Nanobody mutants against a DUF493 domain-containing protein

The target was a DUF493 domain-containing protein from Xanthomonadales, with this sequence: MSAETGTDGESAQGLVFPSNHVLIAMGPADDEFRAGLLAALEQAGARRTEAAIDHRYSRTGRYQSVHVEVYVESREELEALYAVIKAHPGVVYRL

The starting nanobody, numbered sequentially rather than by an antibody scheme, was: QVQLQESGGGLVQPGGSLRLSCAASGTYILGVLLGWYRQAPGKERELVASILSEFMINYAESVEGRFTISRDNVKNTLYLQMNSLKPEDTAMYYCRDGMEDSWGQGTQVTVSS

The two are predicted to dock like this:
Amino acid sequence: MSAETGTDGESAQGLVFPSNHVLIAMGPADDEFRAGLLAALEQAGARRTEAAIDHRYSRTGRYQSVHVEVYVESREELEALYAVIKAHPGVVYRL
Amino acid sequence: QVQLQESGGGLVQPGGSLRLSCAASGTYILGVLLGWYRQAPGKERELVASILSEFMINYAESVEGRFTISRDNVKNTLYLQMNSLKPEDTAMYYCRDGMEDSWGQGTQVTVSS
Repeated sequence: MSAETGTDGESAQGLVFPSNHVLIAMGPADDEFRAGLLAALEQAGARRTEAAIDHRYSRTGRYQSVHVEVYVESREELEALYAVIKAHPGVVYRL
Repeated sequence: QVQLQESGGGLVQPGGSLRLSCAASGTYILGVLLGWYRQAPGKERELVASILSEFMINYAESVEGRFTISRDNVKNTLYLQMNSLKPEDTAMYYCRDGMEDSWGQGTQVTVSS
């Protein structure tokens, strides 16, 4: 079974550009974290699509997962946006 | 309510391979920081690998180049491919959902010299 939405860690090489991509970030469950993250992405030149920003809280309310759809023209552009996310205060990307 | 069930452990010779699976239920795992931990007898539980997305994967230094974490969002399952196994990799392996702070019951990996 080789669906296009299959294994993340092994299928990353199949991305086609230009394309829309959903950026994913995890961090504290407060509005300021989400707003600050969106501002940082905007300052870095992220081209958000018309899709609504989506977020989900953990059951305890400790964390949120933020999903932002962007238009990107290259893997390098996409990787640069993820570098912005990794550098943003409060982002959790390793255990 | 998230529940995690590991499988795929077993006895293997040094240099061998195993693939661990962690089936998640109770939520969709996309956008969740997931990880594999291990605990050998008499040692602290340690992080082996974690994944939030294909662009946010981390490995412990001791397993980098030998182990590969991945997930299947359709099957809602986390994987750990373990190659070039060593006796030092012998441990109970646990799947963790870092967002909900949930753990599986573990699967034993034994690398017998």

Every structure here was computed, and every judgement of binding came from a prediction about the interface rather than a measurement.

The E100D mutant was predicted to bring neither gain nor loss against the parent, meaning the best design so far, here the starting nanobody. E100, in CDR3, had lain against the target's loop residues S58 and R59 and hydrogen-bonded to the R59 backbone. The shorter aspartate no longer reached S58 but kept the charge and the hydrogen bond, which may have been enough. The parent was retained.

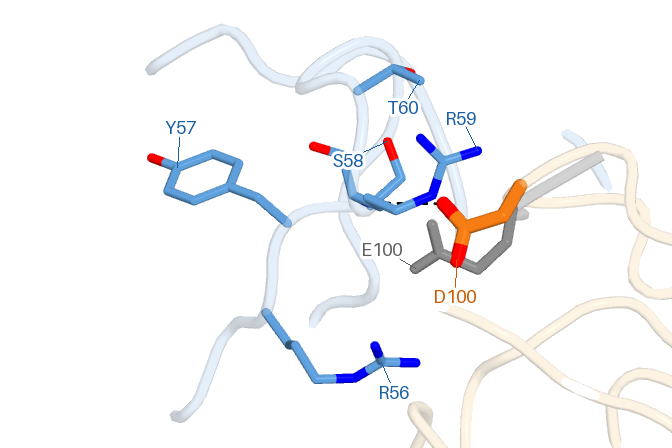
E100D beside target residues R56 to T60, with the old side chain in gray, the new one in orange and the target's residues in blue. These views use one predicted model apiece and draw its polar contacts as dashes; the text follows the consensus of the predictions, so the two can differ.

Following N58D, the nanobody was expected to bind about as tightly as the parent. N58, in CDR2, had hydrogen-bonded to the backbone of the target's Y93 and rested against its R94. Aspartate gave up the hydrogen bond and formed a salt bridge with R94, apparently an even exchange. It was not carried forward.

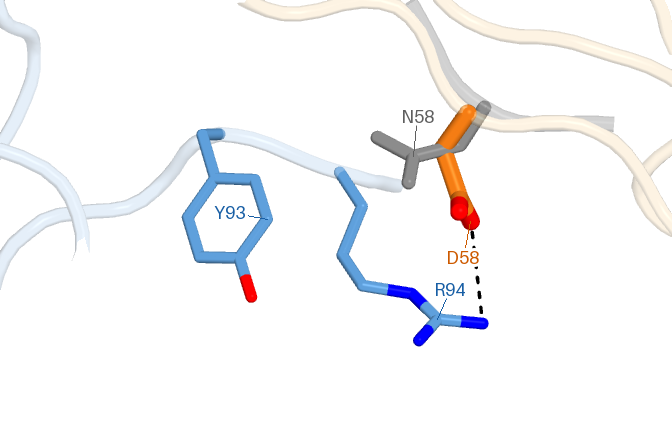
N58D with the target's Y93 and R94.

S50I, also in CDR2, yielded a modelled binder equivalent to the parent and was left out. Serine and isoleucine both touched L95, the last residue of the target chain. The pose shifted, bringing the nanobody's F55 against the target's R75 and drawing its L33 away from the target's Y93 and R94. The extra hydrophobic bulk seemed only to redistribute contacts.

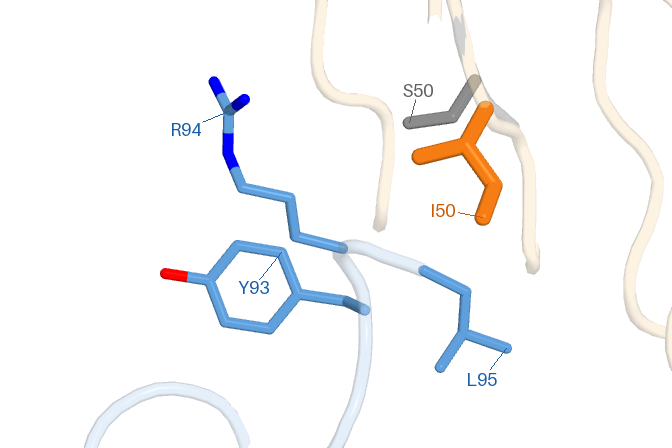
S50I with the target's Y93, R94 and L95.

With S53M, predicted binding fell far below the parent's, and the mutation was rejected. This CDR2 serine had only grazed Y82 on the target's helix. The methionine mutant could not be placed on the target with any confidence, so there were no new contacts to interpret. There may be no room for a long side chain here, or the loop may need serine to hold its shape.

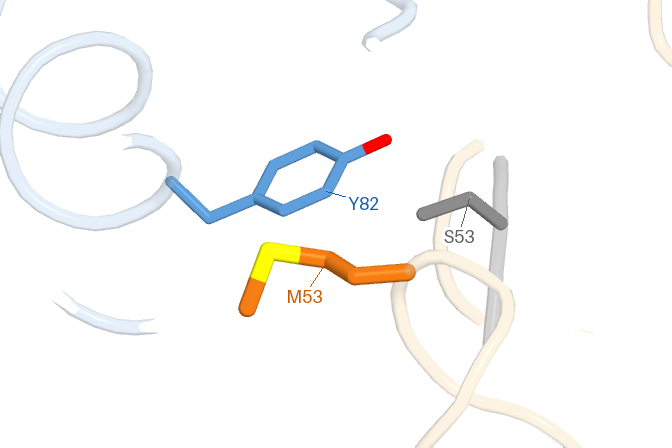
S53M near the target's Y82.

Against the parent, L33S tied on predicted affinity and was set aside. L33, in CDR1, had lain across the target's M26 and the stretch from V92 to L95, whereas serine reached only M26. The pose moved, the nanobody's V32 met the target's I24, and its N58 lost the hydrogen bond to the target's Y93. The contacts do not explain why giving up so much hydrophobic packing cost so little.

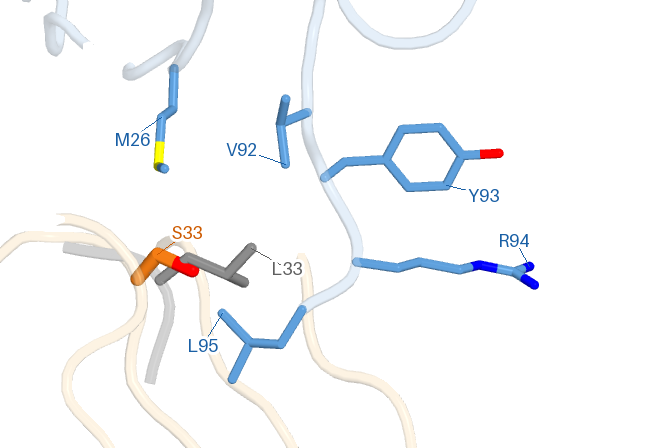
L33S with the target's M26 and V92 to L95.

E54F seemed to leave computed affinity intact, and the parent stood. The CDR2 glutamate had scarcely reached the target's L15, and phenylalanine settled against A12, near the target's N-terminus. Alanine offers an aromatic ring little surface to bury, which may be why nothing came of it.

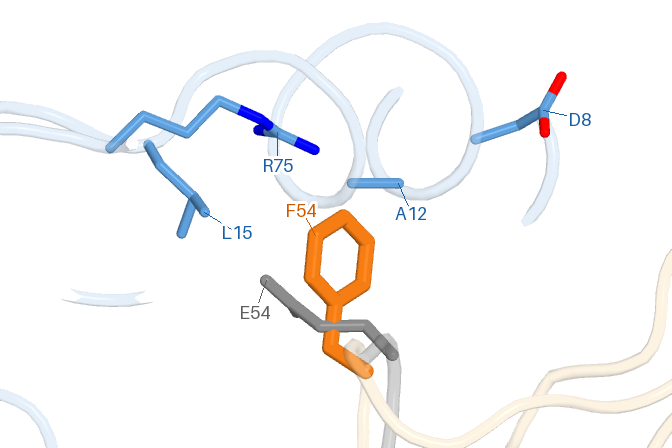
E54F among the target's D8, A12, L15 and R75.

The T27A mutant came out level with the parent in the prediction and was not kept. Neither threonine nor alanine at this CDR1 position made lasting contact with the target, so trimming the side chain presumably took nothing from the interface.

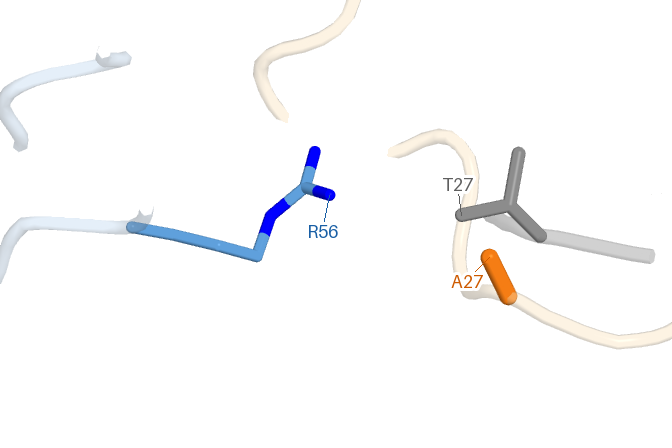
T27A and the target's R56.

After I57V, the nanobody was predicted to hold the target as tightly as before. The CDR2 isoleucine had just brushed the target's G9, and valine, a methyl group shorter, made no persistent contact. So marginal an interaction was probably worth little, and the parent stayed unchanged.

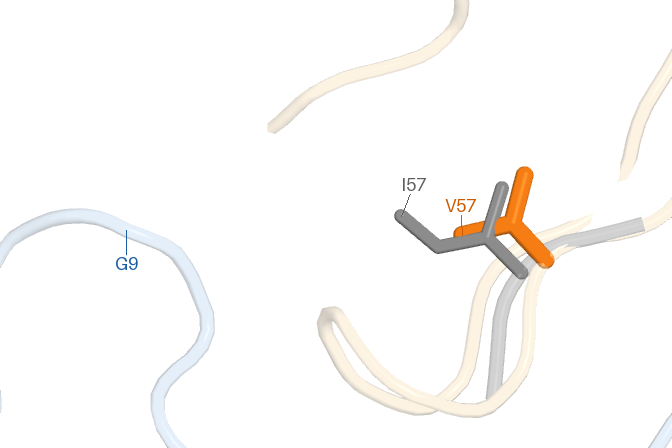
I57V and the target's G9.

N58L gave a binder of much the same computed strength as the parent and was passed over. Leucine still lay against the target's R94 but could not make asparagine's hydrogen bond to the Y93 backbone, and the nanobody's framework Y37 lost touch with the target's L95. Together with N58D, this suggested that the asparagine's hydrogen bond was dispensable.

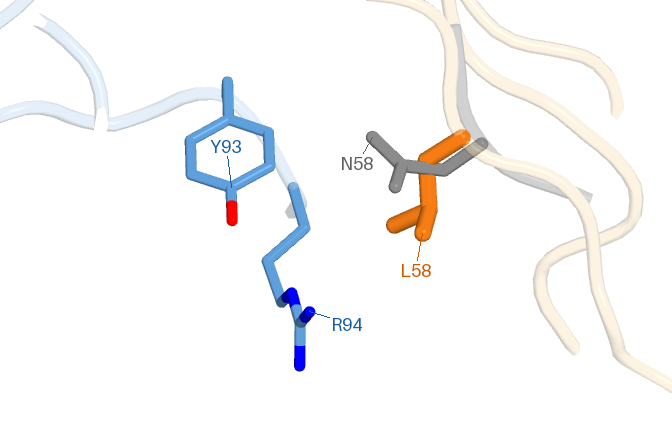
N58L with the target's Y93 and R94.

With F55L, predicted binding was flat, so the phenylalanine stayed. Its ring, in CDR2, had touched the target's L15 and H21 as well as L78, E79 and Y82 on the helix. Leucine kept only L78 and Y82. I inferred that covering this hydrophobic patch was the useful part of the contact, and that an aliphatic side chain could do it too.

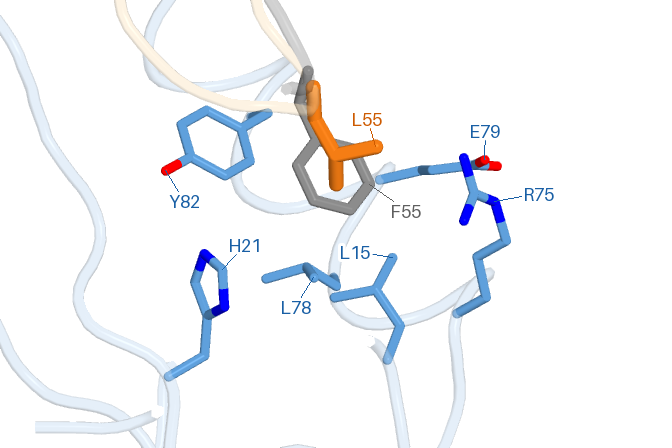
F55L among the target's L15, H21, R75, L78, E79 and Y82.

Compared with the parent, L30H drew even on modelled affinity and was not adopted. The CDR1 leucine had rested on I24 in a target strand. With histidine that packing disappeared and a backbone hydrogen bond to the target's R56 appeared, so a polar contact may have compensated for a hydrophobic one.

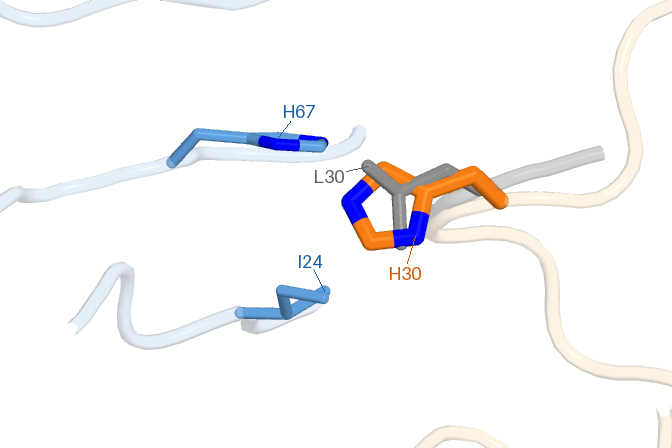
L30H with the target's I24 and H67.

G35D appeared to leave predicted affinity where it was, and glycine remained. This CDR1 position had been only just within reach of the target's L95, and aspartate found no stable partner. The pose shifted, and the nanobody's Y37, L47 and S50 all came off L95. New contacts may have offset this, including hydrogen bonds from the nanobody's R96 and M99 to the backbone of the target's L95 and R59, respectively.

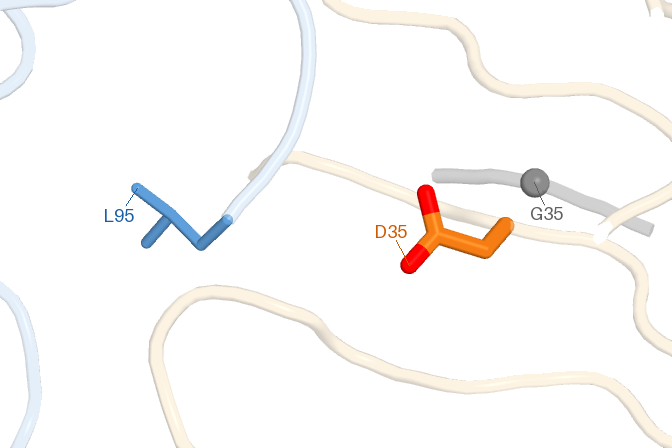
G35D and the target's L95.

The L33M mutant was computed to be no better and no worse, and was not taken further. Methionine, flexible and similarly hydrophobic, kept leucine's contacts with the target's M26, V92, Y93 and L95, losing only R94. Since serine had also tied, this CDR1 position seemed undemanding despite its broad footprint.

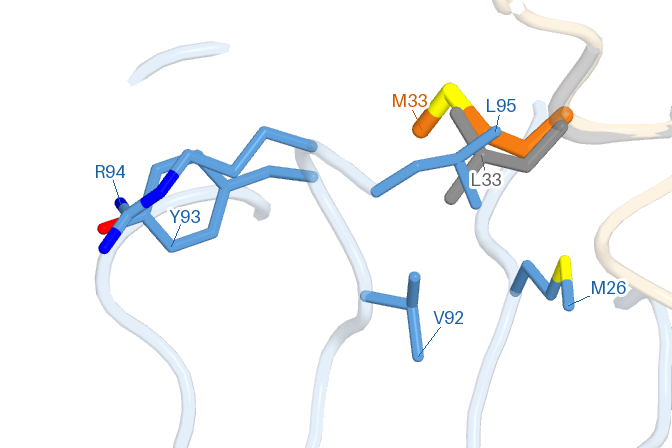
L33M with the target's M26 and V92 to L95.

Following E100W, the nanobody was predicted to bind less tightly than the parent, and the mutation was discarded. Tryptophan still leaned on the target's R59, but the contact with S58 and the hydrogen bond to the R59 backbone were gone. Aspartate had lost S58 without penalty, so the likelier causes were the missing carboxylate and its hydrogen bond, or the bulk of the indole beside this polar loop.

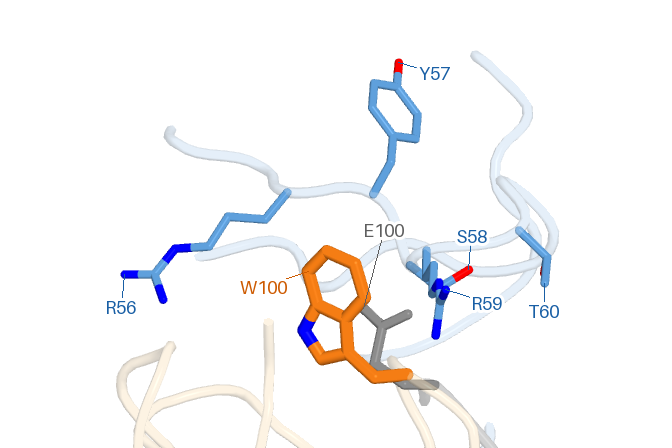
E100W beside target residues R56 to T60.

E54I yielded a binder that matched the parent in the model, so glutamate was retained. Isoleucine touched the target's S11 in place of the faint contact with L15. Like phenylalanine, it found only a small residue near the target's N-terminus, which apparently offered little reward for a hydrophobic side chain.

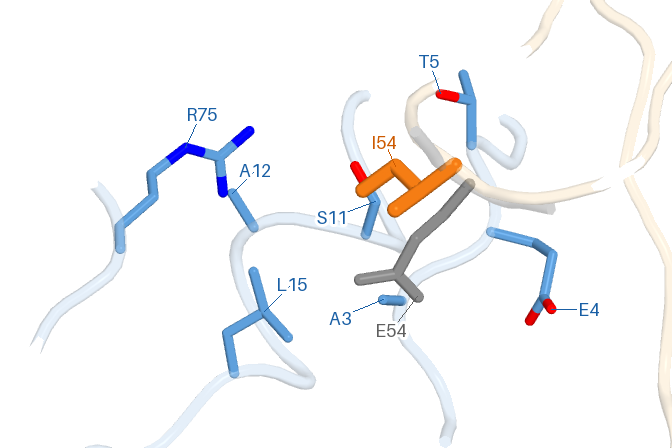
E54I with the target's A3 to T5, S11, A12, L15 and R75.

With N58Y, predicted binding rose, and this mutant became the parent. Tyrosine exchanged the hydrogen bond to the target's Y93 for packing against both Y93 and R94. Around it, the nanobody's S50 left L95 and hydrogen-bonded to the Y93 backbone, its Y37 hydrogen-bonded to the L95 backbone, and its L47 reached R94. Aspartate and leucine had lain against R94 alone and merely tied, so the advantage probably came from a broad ring spanning both target residues and from the adjustments around it.

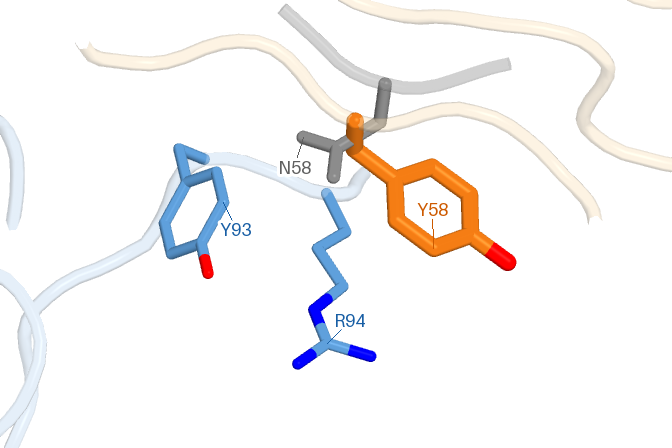
N58Y with the target's Y93 and R94.

Against the N58Y parent, L52I won on predicted affinity and was carried forward. The CDR2 leucine had touched the target's I24 and A25, while isoleucine bridged I24 and Y93, its branched shape perhaps fitting better between them. Farther off, the nanobody's E54 gained a salt bridge to the target's R75 and its V32 met the target's S65. The nanobody's E100 lost its hydrogen bond to the target's R59 backbone, but M99 now paired with that backbone instead. The benefit may have been spread over several of these changes.

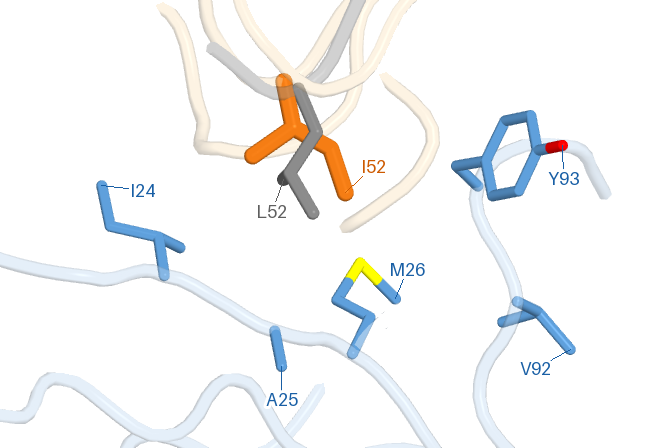
L52I among the target's I24, A25, M26, V92 and Y93.

V32D seemed to enhance computed affinity over the parent carrying N58Y and L52I, and was added to it. The CDR1 valine had simply rested against the target's S65. Aspartate kept that contact, reached I24 and hydrogen-bonded to both S65 and H67, while the nanobody's M99 moved from the target's S58 to R56 and S65. A carboxylate can accept hydrogen bonds from serine and histidine where valine cannot, which plausibly accounts for the gain on this polar part of the sheet.

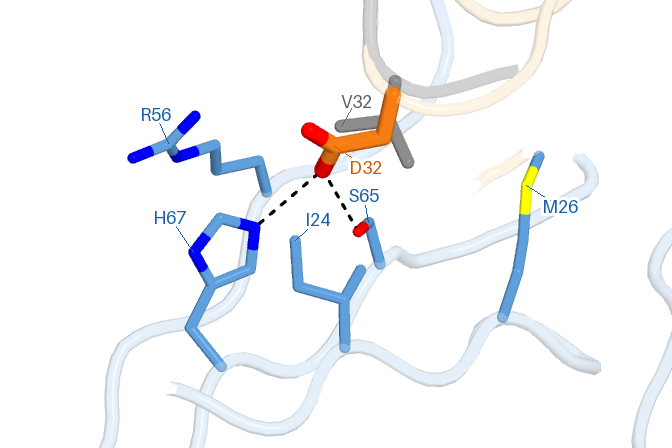
V32D among the target's I24, M26, R56, S65 and H67.

The L34H mutant was predicted to bind worse than the triple-mutant parent and was dropped. Neither leucine nor histidine at this CDR1 position held a contact with the target, yet the pose shifted and the nanobody's E54 came against the target's A12. The contacts do not account for the loss. This side chain usually points into a nanobody's core, where a polar ring could have disturbed the support for the loops.

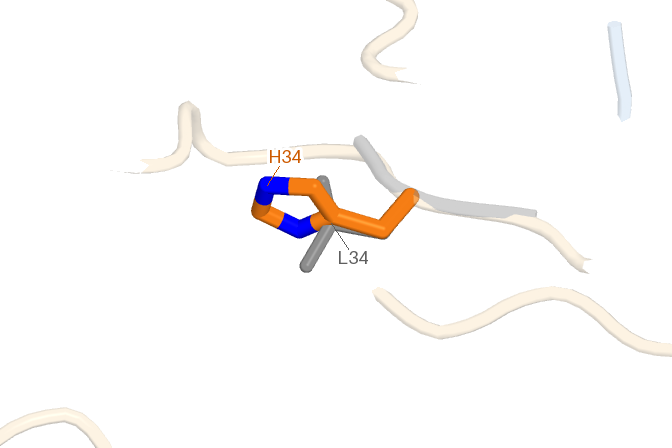
L34H, with no target residue near enough to be drawn.

The best design therefore combined V32D, L52I and N58Y. It had a confidently modelled interface and was predicted to bind far better than the starting nanobody. Its sequence was: QVQLQESGGGLVQPGGSLRLSCAASGTYILGDLLGWYRQAPGKERELVASIISEFMIYYAESVEGRFTISRDNVKNTLYLQMNSLKPEDTAMYYCRDGMEDSWGQGTQVTVSS

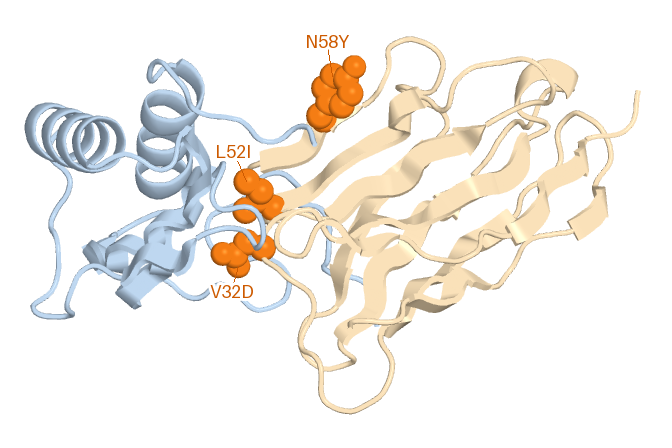
The whole final complex, with the target in pale blue, the nanobody in pale orange and the side chains that differ from the start as orange spheres.

For this target, the predictions favored an aromatic side chain at nanobody position 58, across the target's Y93 and R94, a branched hydrophobic one at 52, between the target's I24 and Y93, and a short hydrogen-bond acceptor at 32, facing the target's S65 and H67. The nanobody's F55 and M56 covered the target's helix around Y82, its L33 and M99 covered M26, and its S50 hydrogen-bonded to the target's Y93 backbone. Its acidic E54 and E100 ended up paired with the target's R75 and R59. In the starting background, nanobody positions 33, 50, 54 and 55 tolerated substitution, so these particular side chains were not shown to be essential.

The predictions argued most strongly against a long side chain in place of the nanobody's S53, and also against a bulky aromatic at 100 and histidine at 34. Extra hydrophobic surface at 50 or 54 earned nothing. Positions 53 and 34 made little or no contact with the target, so a residue's absence from the interface did not make it safe to change.